# Design review: an antibody Fv against aspartate 1-decarboxylase

Target, aspartate 1-decarboxylase: MQCTMLKAKLHQARVTHAELEYEGSCAIDGDLMDMAGILEYEQIQIYNIDNGERFETYAIRGEAGSKIISVNGAAAHKAQPGDRVIICAYANYTSAELINFKPSLIYMAEGNEVKGTSNAIPVQVA

Starting Fv, numbered sequentially along each chain: VH: EVQLVQSGAEVKKPGSSVKVSCKASGGTFSEYAISWVRQAPGQGLEWMGVINLSLGRLDYAQKFQGRVTITADESTSTAYMELSSLRSEDTAVYYCARAQDIITWSALGYWGQGTLVTVSS VL: NFMLTQPHSVSESPGKTVTISCTRSSGEIKGYSVQWYQQRPGSAPTTVIYRNKNRPSGVPDRFSGSIDSSSNSASLTISGLKTEDEADYYCQSLGDGIWYIVFGGGTKLTVL

The two are predicted to dock like this:
């Protein structure tokens, strides 16, 4: 049995650029990609908090330390600079791999700084 | 001030195991990556693996996969590295290192004093 | 899977400037942070440069780091060399998306 699970998320990152004419899909600061364990060309899902759009694309490396998050090509119609987005990577896990599975949860602050991390979301209470 | 203090030197026989401790002080323990790096006599630095409790990450260098176990105890702010099936070429100084910051986990900012492990028959 | 290649040794006189190179074998170097470590004989390494060009507190400003995208390399430059700078120097970076670290082979700096 395989399950598709949340491998990592960048929660409430800020879009820095929207480049309709640029090749690629979503450029992410290489330091943030490495922190999240997101590979170059890995499929990602992007959920735009500010406009409600949801789309998938692939990640490419941005300059390390630049804090860039650039939505490129056709996806540039789905986000603009300043929008808050959730960037998620999903992966397939076997039953054996799930025994010790934990997602990497990265919580973003202003300027695409990191304010906190976690490996579990608390039980939601009513 | 961040400080990493490691356990003392050990002499081991081939085929046995060693477990080195690394106690951190002077900062939040669970949000920073702790890496283990070794250095054989006269040789360069060799990365062995990393743990980050807050992110739930644990990764080993391929060379050590199956022989190394890295753990951490948040309540004591202590990381551990255990290397099994020891051979003479595992004779080295073993370092723990804490990341410089949360984002750049691979930037080793703070180093322990090192632990000499000697494997001899 | 990549390598970081450093010269085995460099030497220079006190007061002069030395540059130690670190060439990445694959992947564009500007997408990955580069660190530099100093190790004196019998001591643990210490960090002299992180994230390409930043100095930790206490590291003199005569230590500087740089990136050259055209040669896919990083450099550590030490100006105003002092005898205390005699040490082994290691560059270090990481691979794409997987949590693992690669060190360069190290460079022995001799101050004559």
């Amino acid at each position: 049995m395989q399950c598709t699970m949340l491998k990592a998320k960048l929660h409430q990152a800020r879009v820095t650029h929207a480049e309709l004419e640029y090749e690629g899909s979503c450029a992410i600061d290489g330091d943030l990609m490495d922190m999240a364990g997101i590979l170059e060309y890995e499929q990602i899902q992007i959920y735009n908090i500010d406009n409600g759009e949801r789309f998938e694309t692939y990640a490419i490396r941005g300059e390390a330390g630049s804090k860039i998050i650039s939505v490129n090509g056709a996806a540039a119609h789905k986000a603009q600079p300043g929008d808050r987005v959730i960037i998620c990577a999903y992966a397939n896990y076997t039953s054996a791999e799930l025994i010790n599975f934990k997602p990497s949860l990265i919580y973003m602050a202003e300027g695409n700084e990191v304010k906190g991390t976690s490996n579990a979301i608390p039980v939601q209470v009513a | 001030e961040v400080q990493l203090v490691q356990s003392g030197a050990e002499v081991k026989k081939p085929g046995s195991s060693v477990k080195v401790s690394c106690k951190a002080s002077g900062g939040t323990f669970s949000e920073y990556a702790i890496s283990w790096v070794r250095q054989a006599p006269g040789q360069g630095l060799e990365w062995m693996g990393v743990i980050n409790l807050s992110l739930g990450r644990l990764d080993y260098a391929q060379k050590f996969q199956g022989r190394v176990t890295i753990t951490a105890d948040e309540s004591t702010s202590t990381a551990y590295m255990e290397l099994s099936s020891l051979r003479s070429e595992d004779t080295a100084v073993y370092y723990c290192a804490r990341a410089q910051d949360i984002i750049t986990w691979s930037a080793l900012g703070y180093w322990g004093q090192g632990t000499l492990v000697t494997v001899s028959s | 899977n990549f390598m970081l290649t450093q010269p085995h040794s460099v030497s220079e006189s006190p007061g002069k400037t030395v540059t130690i190179s670190c060439t990445r074998s694959s992947g564009e170097i500007k997408g990955y942070s580069v660190q530099w470590y100093q190790q004196r004989p019998g001591s643990a390494p210490t960090t002299v440069i992180y994230r390409n060009k930043n100095r930790p507190s206490g590291v003199p400003d005569r230590f500087s780091g740089s990136i050259d995208s055209s040669s896919n390399s990083a450099s550590l430059t030490i100006s105003g060399l002092k005898t205390e700078d005699e040490a082994d120097y290691y560059c270090q970076s990481l691979g794409d998306g997987i949590w693992y670290i690669v060190f360069g082979g190290g460079t022995k700096l001799t101050v004559l």

Nothing here was measured; every structure and outcome is a computed prediction.

## 1. Light-chain G31→K

Light-chain G31→K left predicted affinity essentially unchanged. In CDR-L1, the lysine kept glycine's backbone hydrogen bond to target R61, lay against that residue and formed a salt bridge with target E40. Light-chain D96, however, stopped resting on target L39 and E40, which may have offset the additions. The starting design remained the incumbent.

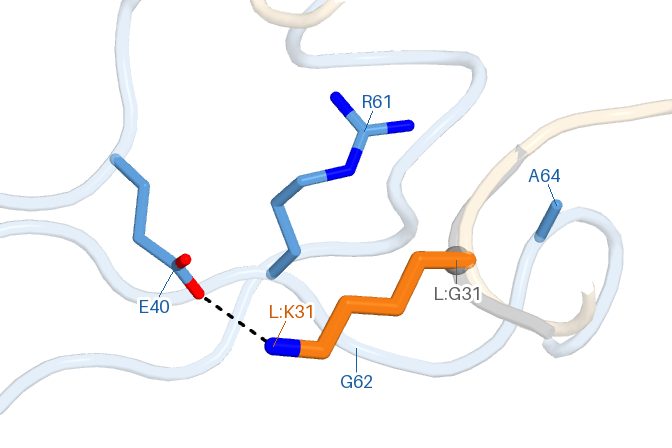
Light-chain G31→K, with the old residue in gray, the new in orange, and target E40, R61, G62 and A64 in blue. Here and below, any dashes link polar atoms that lie close in one sampled model; the text goes by what most predictions agree on, which may be fewer bonds.

## 2. Light-chain L94→G and W99→F

Together, light-chain L94→G and W99→F caused a large predicted loss. In the incumbent's CDR-L3, L94 lay against target D34, while W99 hydrogen-bonded to the D34 backbone and touched target M35. The mutant could not be placed reliably on the target and was dropped. Shrinking both side chains may have removed support for the loop, but neither substitution could be blamed alone.

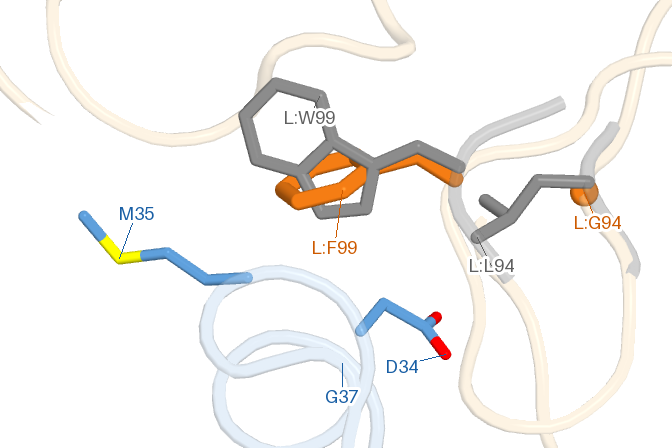
Light-chain L94→G and W99→F laid onto the incumbent's pose, with target D34, M35 and G37.

## 3. Light-chain I98→P

Predicted affinity increased with light-chain I98→P. The isoleucine had only grazed target L39, whereas proline settled against it. Light-chain W99 gained contact with target G37, and heavy-chain W105 gained a hydrogen bond to the target D34 backbone, although light-chain D96 lost its hold on target L39 and E40. Proline restricts the backbone and may have shaped CDR-L3 to suit this target loop. This mutant became the incumbent.

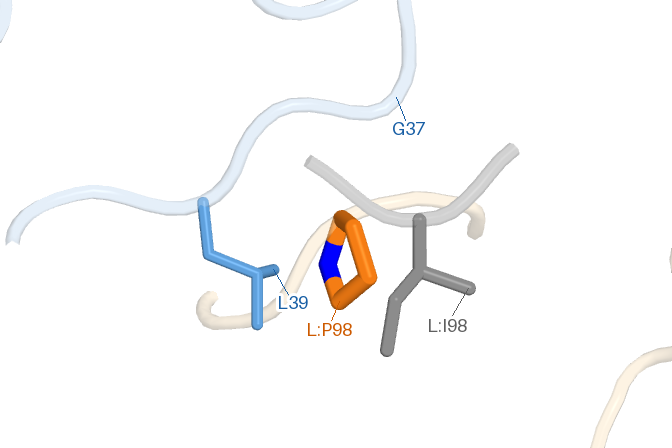
Light-chain I98→P beside target G37 and L39.

## 4. Light-chain Y32→F

Light-chain Y32→F made no appreciable difference to predicted affinity. Either ring lay against target R61, suggesting that the tyrosine hydroxyl contributed little. Heavy-chain W105 lost its hydrogen bond to the target D34 backbone at no evident cost. The incumbent was retained.

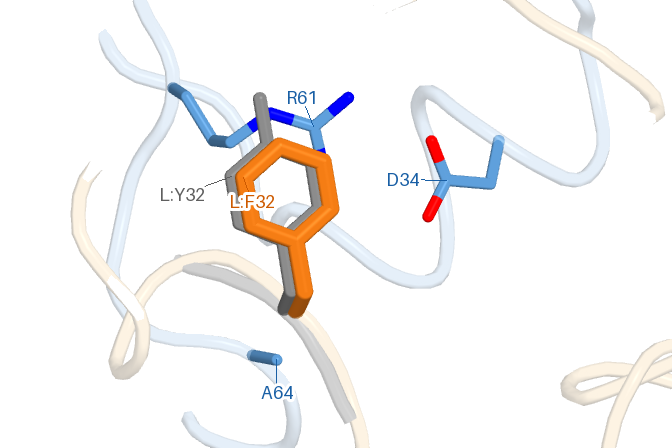
Light-chain Y32→F with target D34, R61 and A64.

## 5. Heavy-chain L55→Q and light-chain P98→A

A large predicted loss followed heavy-chain L55→Q with light-chain P98→A. In CDR-H2, L55 had nestled among target M35, S104, I106 and T117. Glutamine hydrogen-bonded to S104 and the M35 backbone but no longer reached I106. The light-chain alanine gave up proline's contact with target L39, and neighboring W99 came away from target G37. Poorer nonpolar contact at either site could explain the result, and neither substitution was kept.

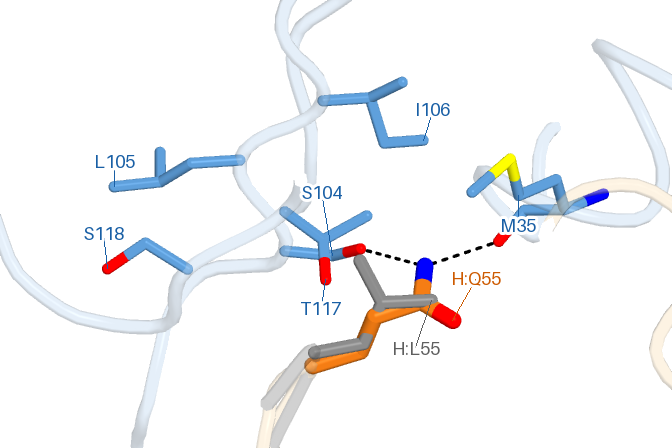
Heavy-chain L55→Q among target M35, S104, I106 and T117.

## 6. Heavy-chain S54→R and R57→G

Heavy-chain S54→R and R57→G decreased predicted affinity sharply. S54 had hydrogen-bonded to target T117 and N119, and R57 to the target M35 backbone. The new arginine bonded to target M35 and S104 and kept a backbone link to N119, while the glycine made no lasting contact. The pose shifted: heavy-chain L53 lost its bond to target N119, and heavy-chain L55 lost its bond to S104 and its contact with I106. New CDR-H3 contacts with target D34 and M35 apparently could not compensate, so the incumbent stood.

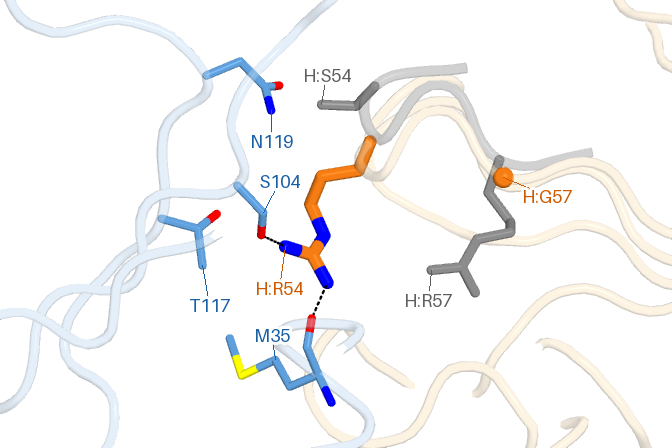
Heavy-chain S54→R and R57→G, with the incumbent laid onto the new pose near target M35, S104, T117 and N119.

## 7. Light-chain G31→K and S33→M

Predicted affinity held level with light-chain G31→K and S33→M. The lysine again paired with target E40. Methionine traded serine's hydrogen bond to target D31 for contact with target A64, while light-chain R51 formed a salt bridge with D31. Light-chain K30 lost its backbone bond to A64. These exchanges seemed to balance, and the pair was not adopted.

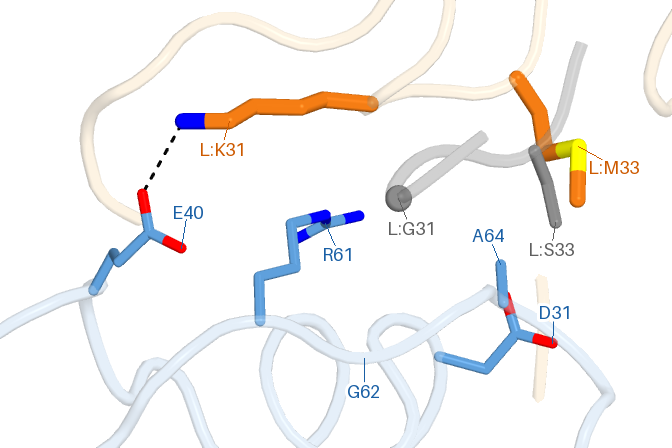
Light-chain G31→K and S33→M with target D31, E40, R61 and A64.

## 8. Heavy-chain S54→T

Heavy-chain S54→T was predicted to be neutral. Threonine preserved the backbone-to-backbone bond with target N119 but lost serine's other hydrogen bonds, including those to target T117. Backbone pairing may therefore have mattered more here than the hydroxyl's bonds. The incumbent kept its serine.

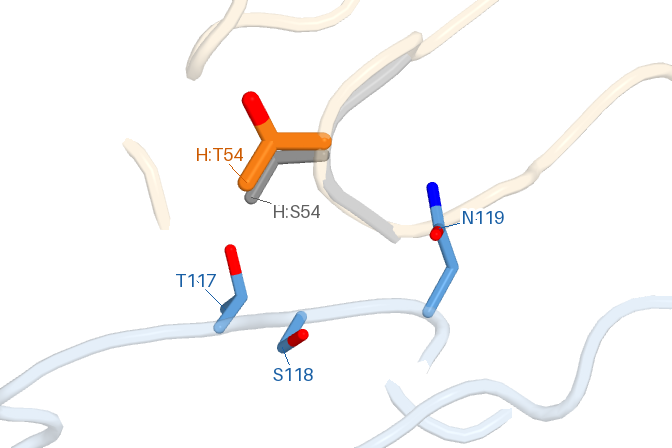
Heavy-chain S54→T alongside target T117, S118 and N119.

## 9. Light-chain L94→G and W99→F

Light-chain L94→G and W99→F, now made alongside P98, again produced a large predicted loss. In this incumbent, L94 rested on target D34 and W99 on target G37. No dependable pose emerged for the mutant, so its contacts could not be read. The proline had not made the pair tolerable, and it was discarded.

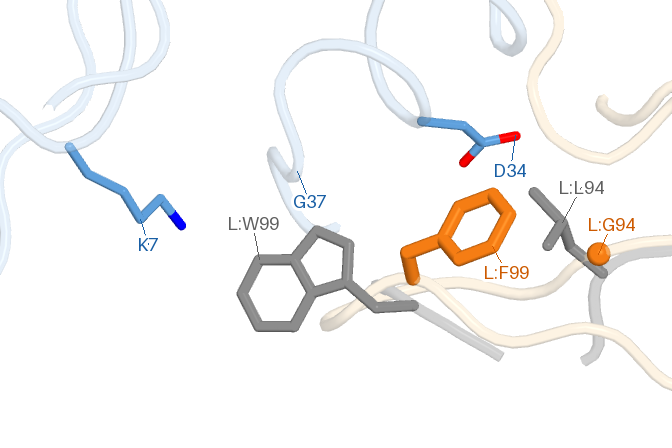
Light-chain L94→G and W99→F superimposed on the incumbent's pose, with target K7, D34 and G37.

## 10. Light-chain Y32→F and S33→R

Light-chain Y32→F with S33→R gave a predicted gain. Phenylalanine stayed against target R61. Where serine had hydrogen-bonded to D31 on the target helix, arginine formed a salt bridge and lay along both D31 and target A64; heavy-chain I103 lost its contact with D31. Because Y32→F alone had been neutral, the arginine probably drove the gain by combining complementary charge with reach. Both substitutions entered the incumbent.

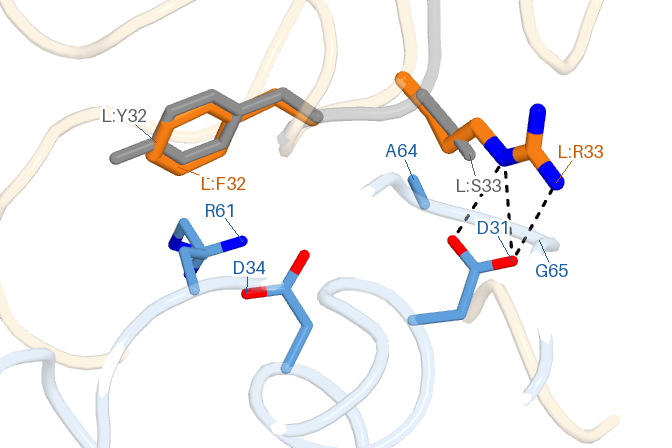
Light-chain Y32→F and S33→R with target D31, D34, R61 and A64.

## 11. Heavy-chain L53→D and G56→D

With heavy-chain L53→D and G56→D, predicted affinity decreased steeply. Position 53 kept its backbone bond to target N119. At position 56, where glycine had only skimmed target K102 and N119, aspartate pressed against both and hydrogen-bonded to the K102 backbone. Heavy-chain L55, however, lost contact with target I106. The contacts alone did not explain so large a loss; partly burying carboxylates or replacing a flexible glycine may have contributed. The incumbent stayed.

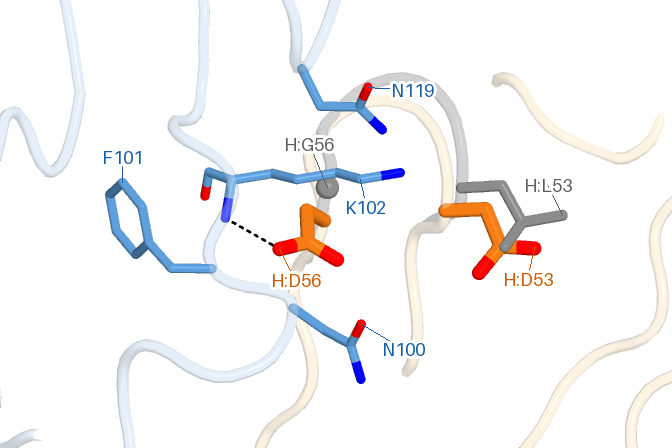
Heavy-chain L53→D and G56→D near target N100, F101, K102 and N119.

## 12. Heavy-chain L55→I and light-chain W99→S

Heavy-chain L55→I and light-chain W99→S brought a large predicted loss. L55 had fitted among target M35, S104, I106 and T117, and W99 had covered target G37. The mutant's placement was too uncertain to assign contacts. Isoleucine's different branching, the missing indole or both may have been responsible, and neither substitution was carried forward.

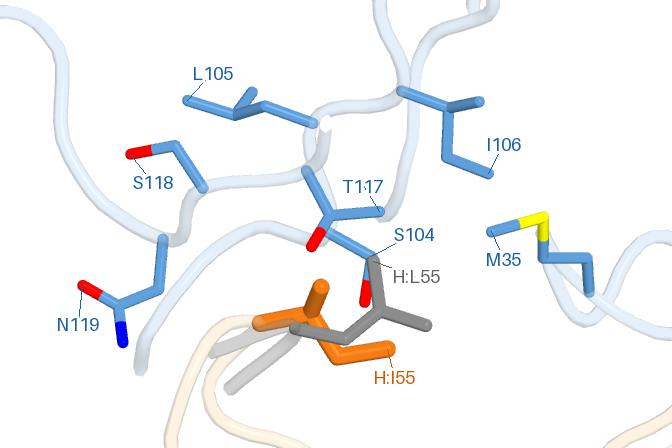
Heavy-chain L55→I laid onto the incumbent's pose, with target M35, S104, I106 and T117.

## 13. Heavy-chain W105→H and light-chain K30→E

Combining heavy-chain W105→H with light-chain K30→E decreased predicted affinity. In CDR-H3, histidine touched target D34 but lacked tryptophan's hydrogen bond to its backbone. In CDR-L1, glutamate lost the backbone bond to target A64 and scarcely reached it. Light-chain W99 exchanged its contact with target G37 for a bond to the D34 backbone. Either substitution could have caused the loss, and the incumbent was retained.

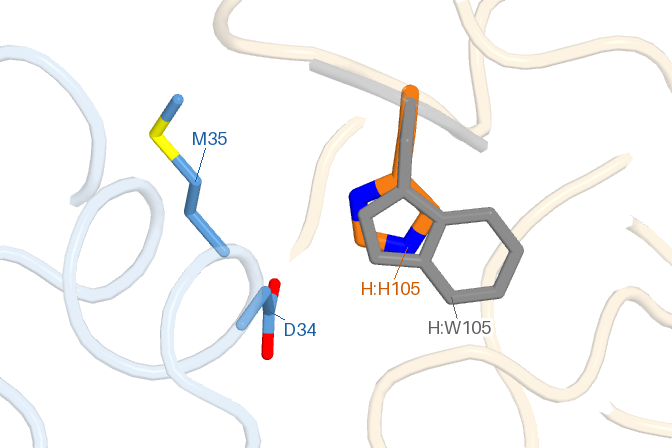
Heavy-chain W105→H beside target D34 and M35.

## 14. Light-chain R33→Y and W99→F

Light-chain R33→Y and W99→F led to a predicted loss. Tyrosine still touched target D31 and A64 but replaced the salt bridge with a hydrogen bond. Light-chain R51 paired with D31 instead and heavy-chain I103 regained contact with it, while light-chain K30 lost its bond to A64. Phenylalanine spread across target D34, G37, I38 and L39. Broader contact apparently did not make up for losing the arginine, the indole or both, and the mutant was set aside.

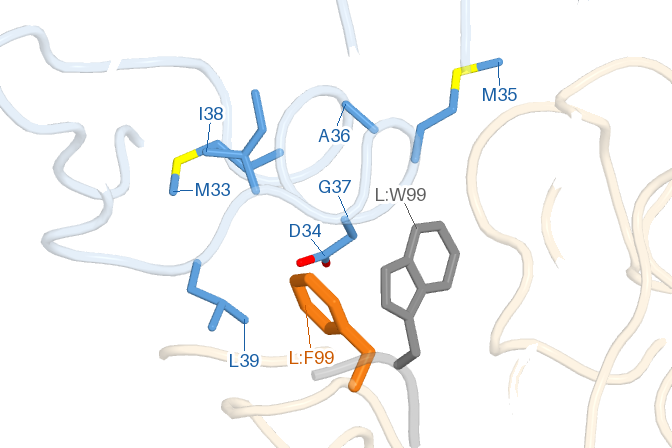
Light-chain W99→F with target residues M33 through L39.

## 15. Heavy-chain N52→F and light-chain G31→T

Heavy-chain N52→F and light-chain G31→T increased predicted affinity. Threonine kept the backbone bond to target R61, added a side-chain hydrogen bond to it and fitted against R61 and G62. Heavy-chain position 52 made no persistent target contact before or after. Elsewhere, heavy-chain S54 gained a backbone pairing with target S118, and light-chain W99 bonded to the target G37 backbone. Threonine offered the more direct explanation, but phenylalanine may have helped by reshaping CDR-H2. Both joined the incumbent.

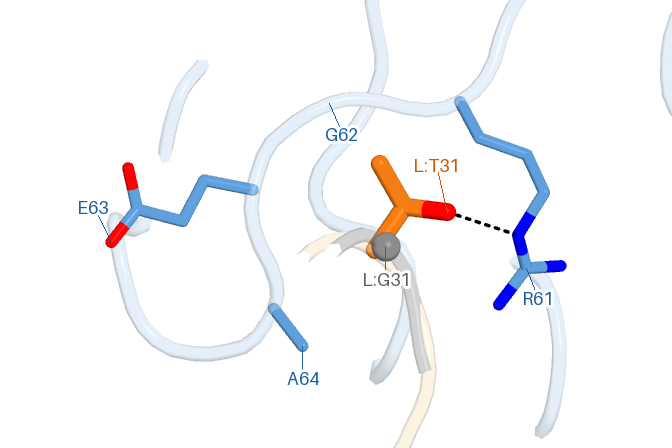
Light-chain G31→T with target R61, G62, E63 and A64.

## The final design and what the predictions favored

The best design was mutant 15, carrying heavy-chain N52→F and light-chain G31→T, Y32→F, S33→R and I98→P. It showed a large predicted gain over the start, and its interface was modelled with confidence.

Final Fv: VH: EVQLVQSGAEVKKPGSSVKVSCKASGGTFSEYAISWVRQAPGQGLEWMGVIFLSLGRLDYAQKFQGRVTITADESTSTAYMELSSLRSEDTAVYYCARAQDIITWSALGYWGQGTLVTVSS VL: NFMLTQPHSVSESPGKTVTISCTRSSGEIKTFRVQWYQQRPGSAPTTVIYRNKNRPSGVPDRFSGSIDSSSNSASLTISGLKTEDEADYYCQSLGDGPWYIVFGGGTKLTVL

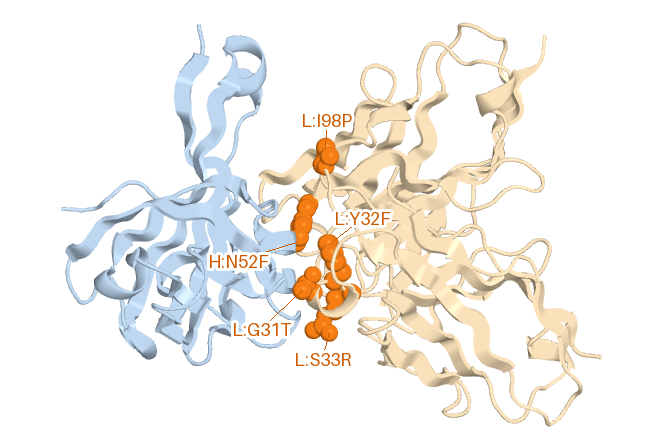
The final complex, with the target in pale blue, the binder in pale orange and side chains that differ from the start as orange spheres.

On the light chain, the predictions favored arginine at position 33 opposite target D31, and proline at 98 beside target L39. Either tyrosine or phenylalanine served at 32 against target R61. At 31, a small hydrogen-bonding threonine was favored in combination with heavy-chain F52, whereas lysine's extra salt bridge brought no benefit. Bulky light-chain L94 and W99 covered the target stretch from M33 to L39.

On the heavy chain, the predictions favored leucine at 55 against target M35 and I106, and a small serine or threonine at 54, with the CDR-H2 backbone bonded to target S118 or N119. Heavy-chain R57 and W105 supplied hydrogen bonds to the backbone around target D34, while nonpolar I103 met target M35 and V114.

The predictions argued against shrinking light-chain L94 and W99, replacing heavy-chain L55, moving the CDR-H2 arginine, adding aspartates to that loop, and combining heavy-chain H105 with light-chain E30. Each warning came from paired substitutions, so the cost of any single one remained uncertain.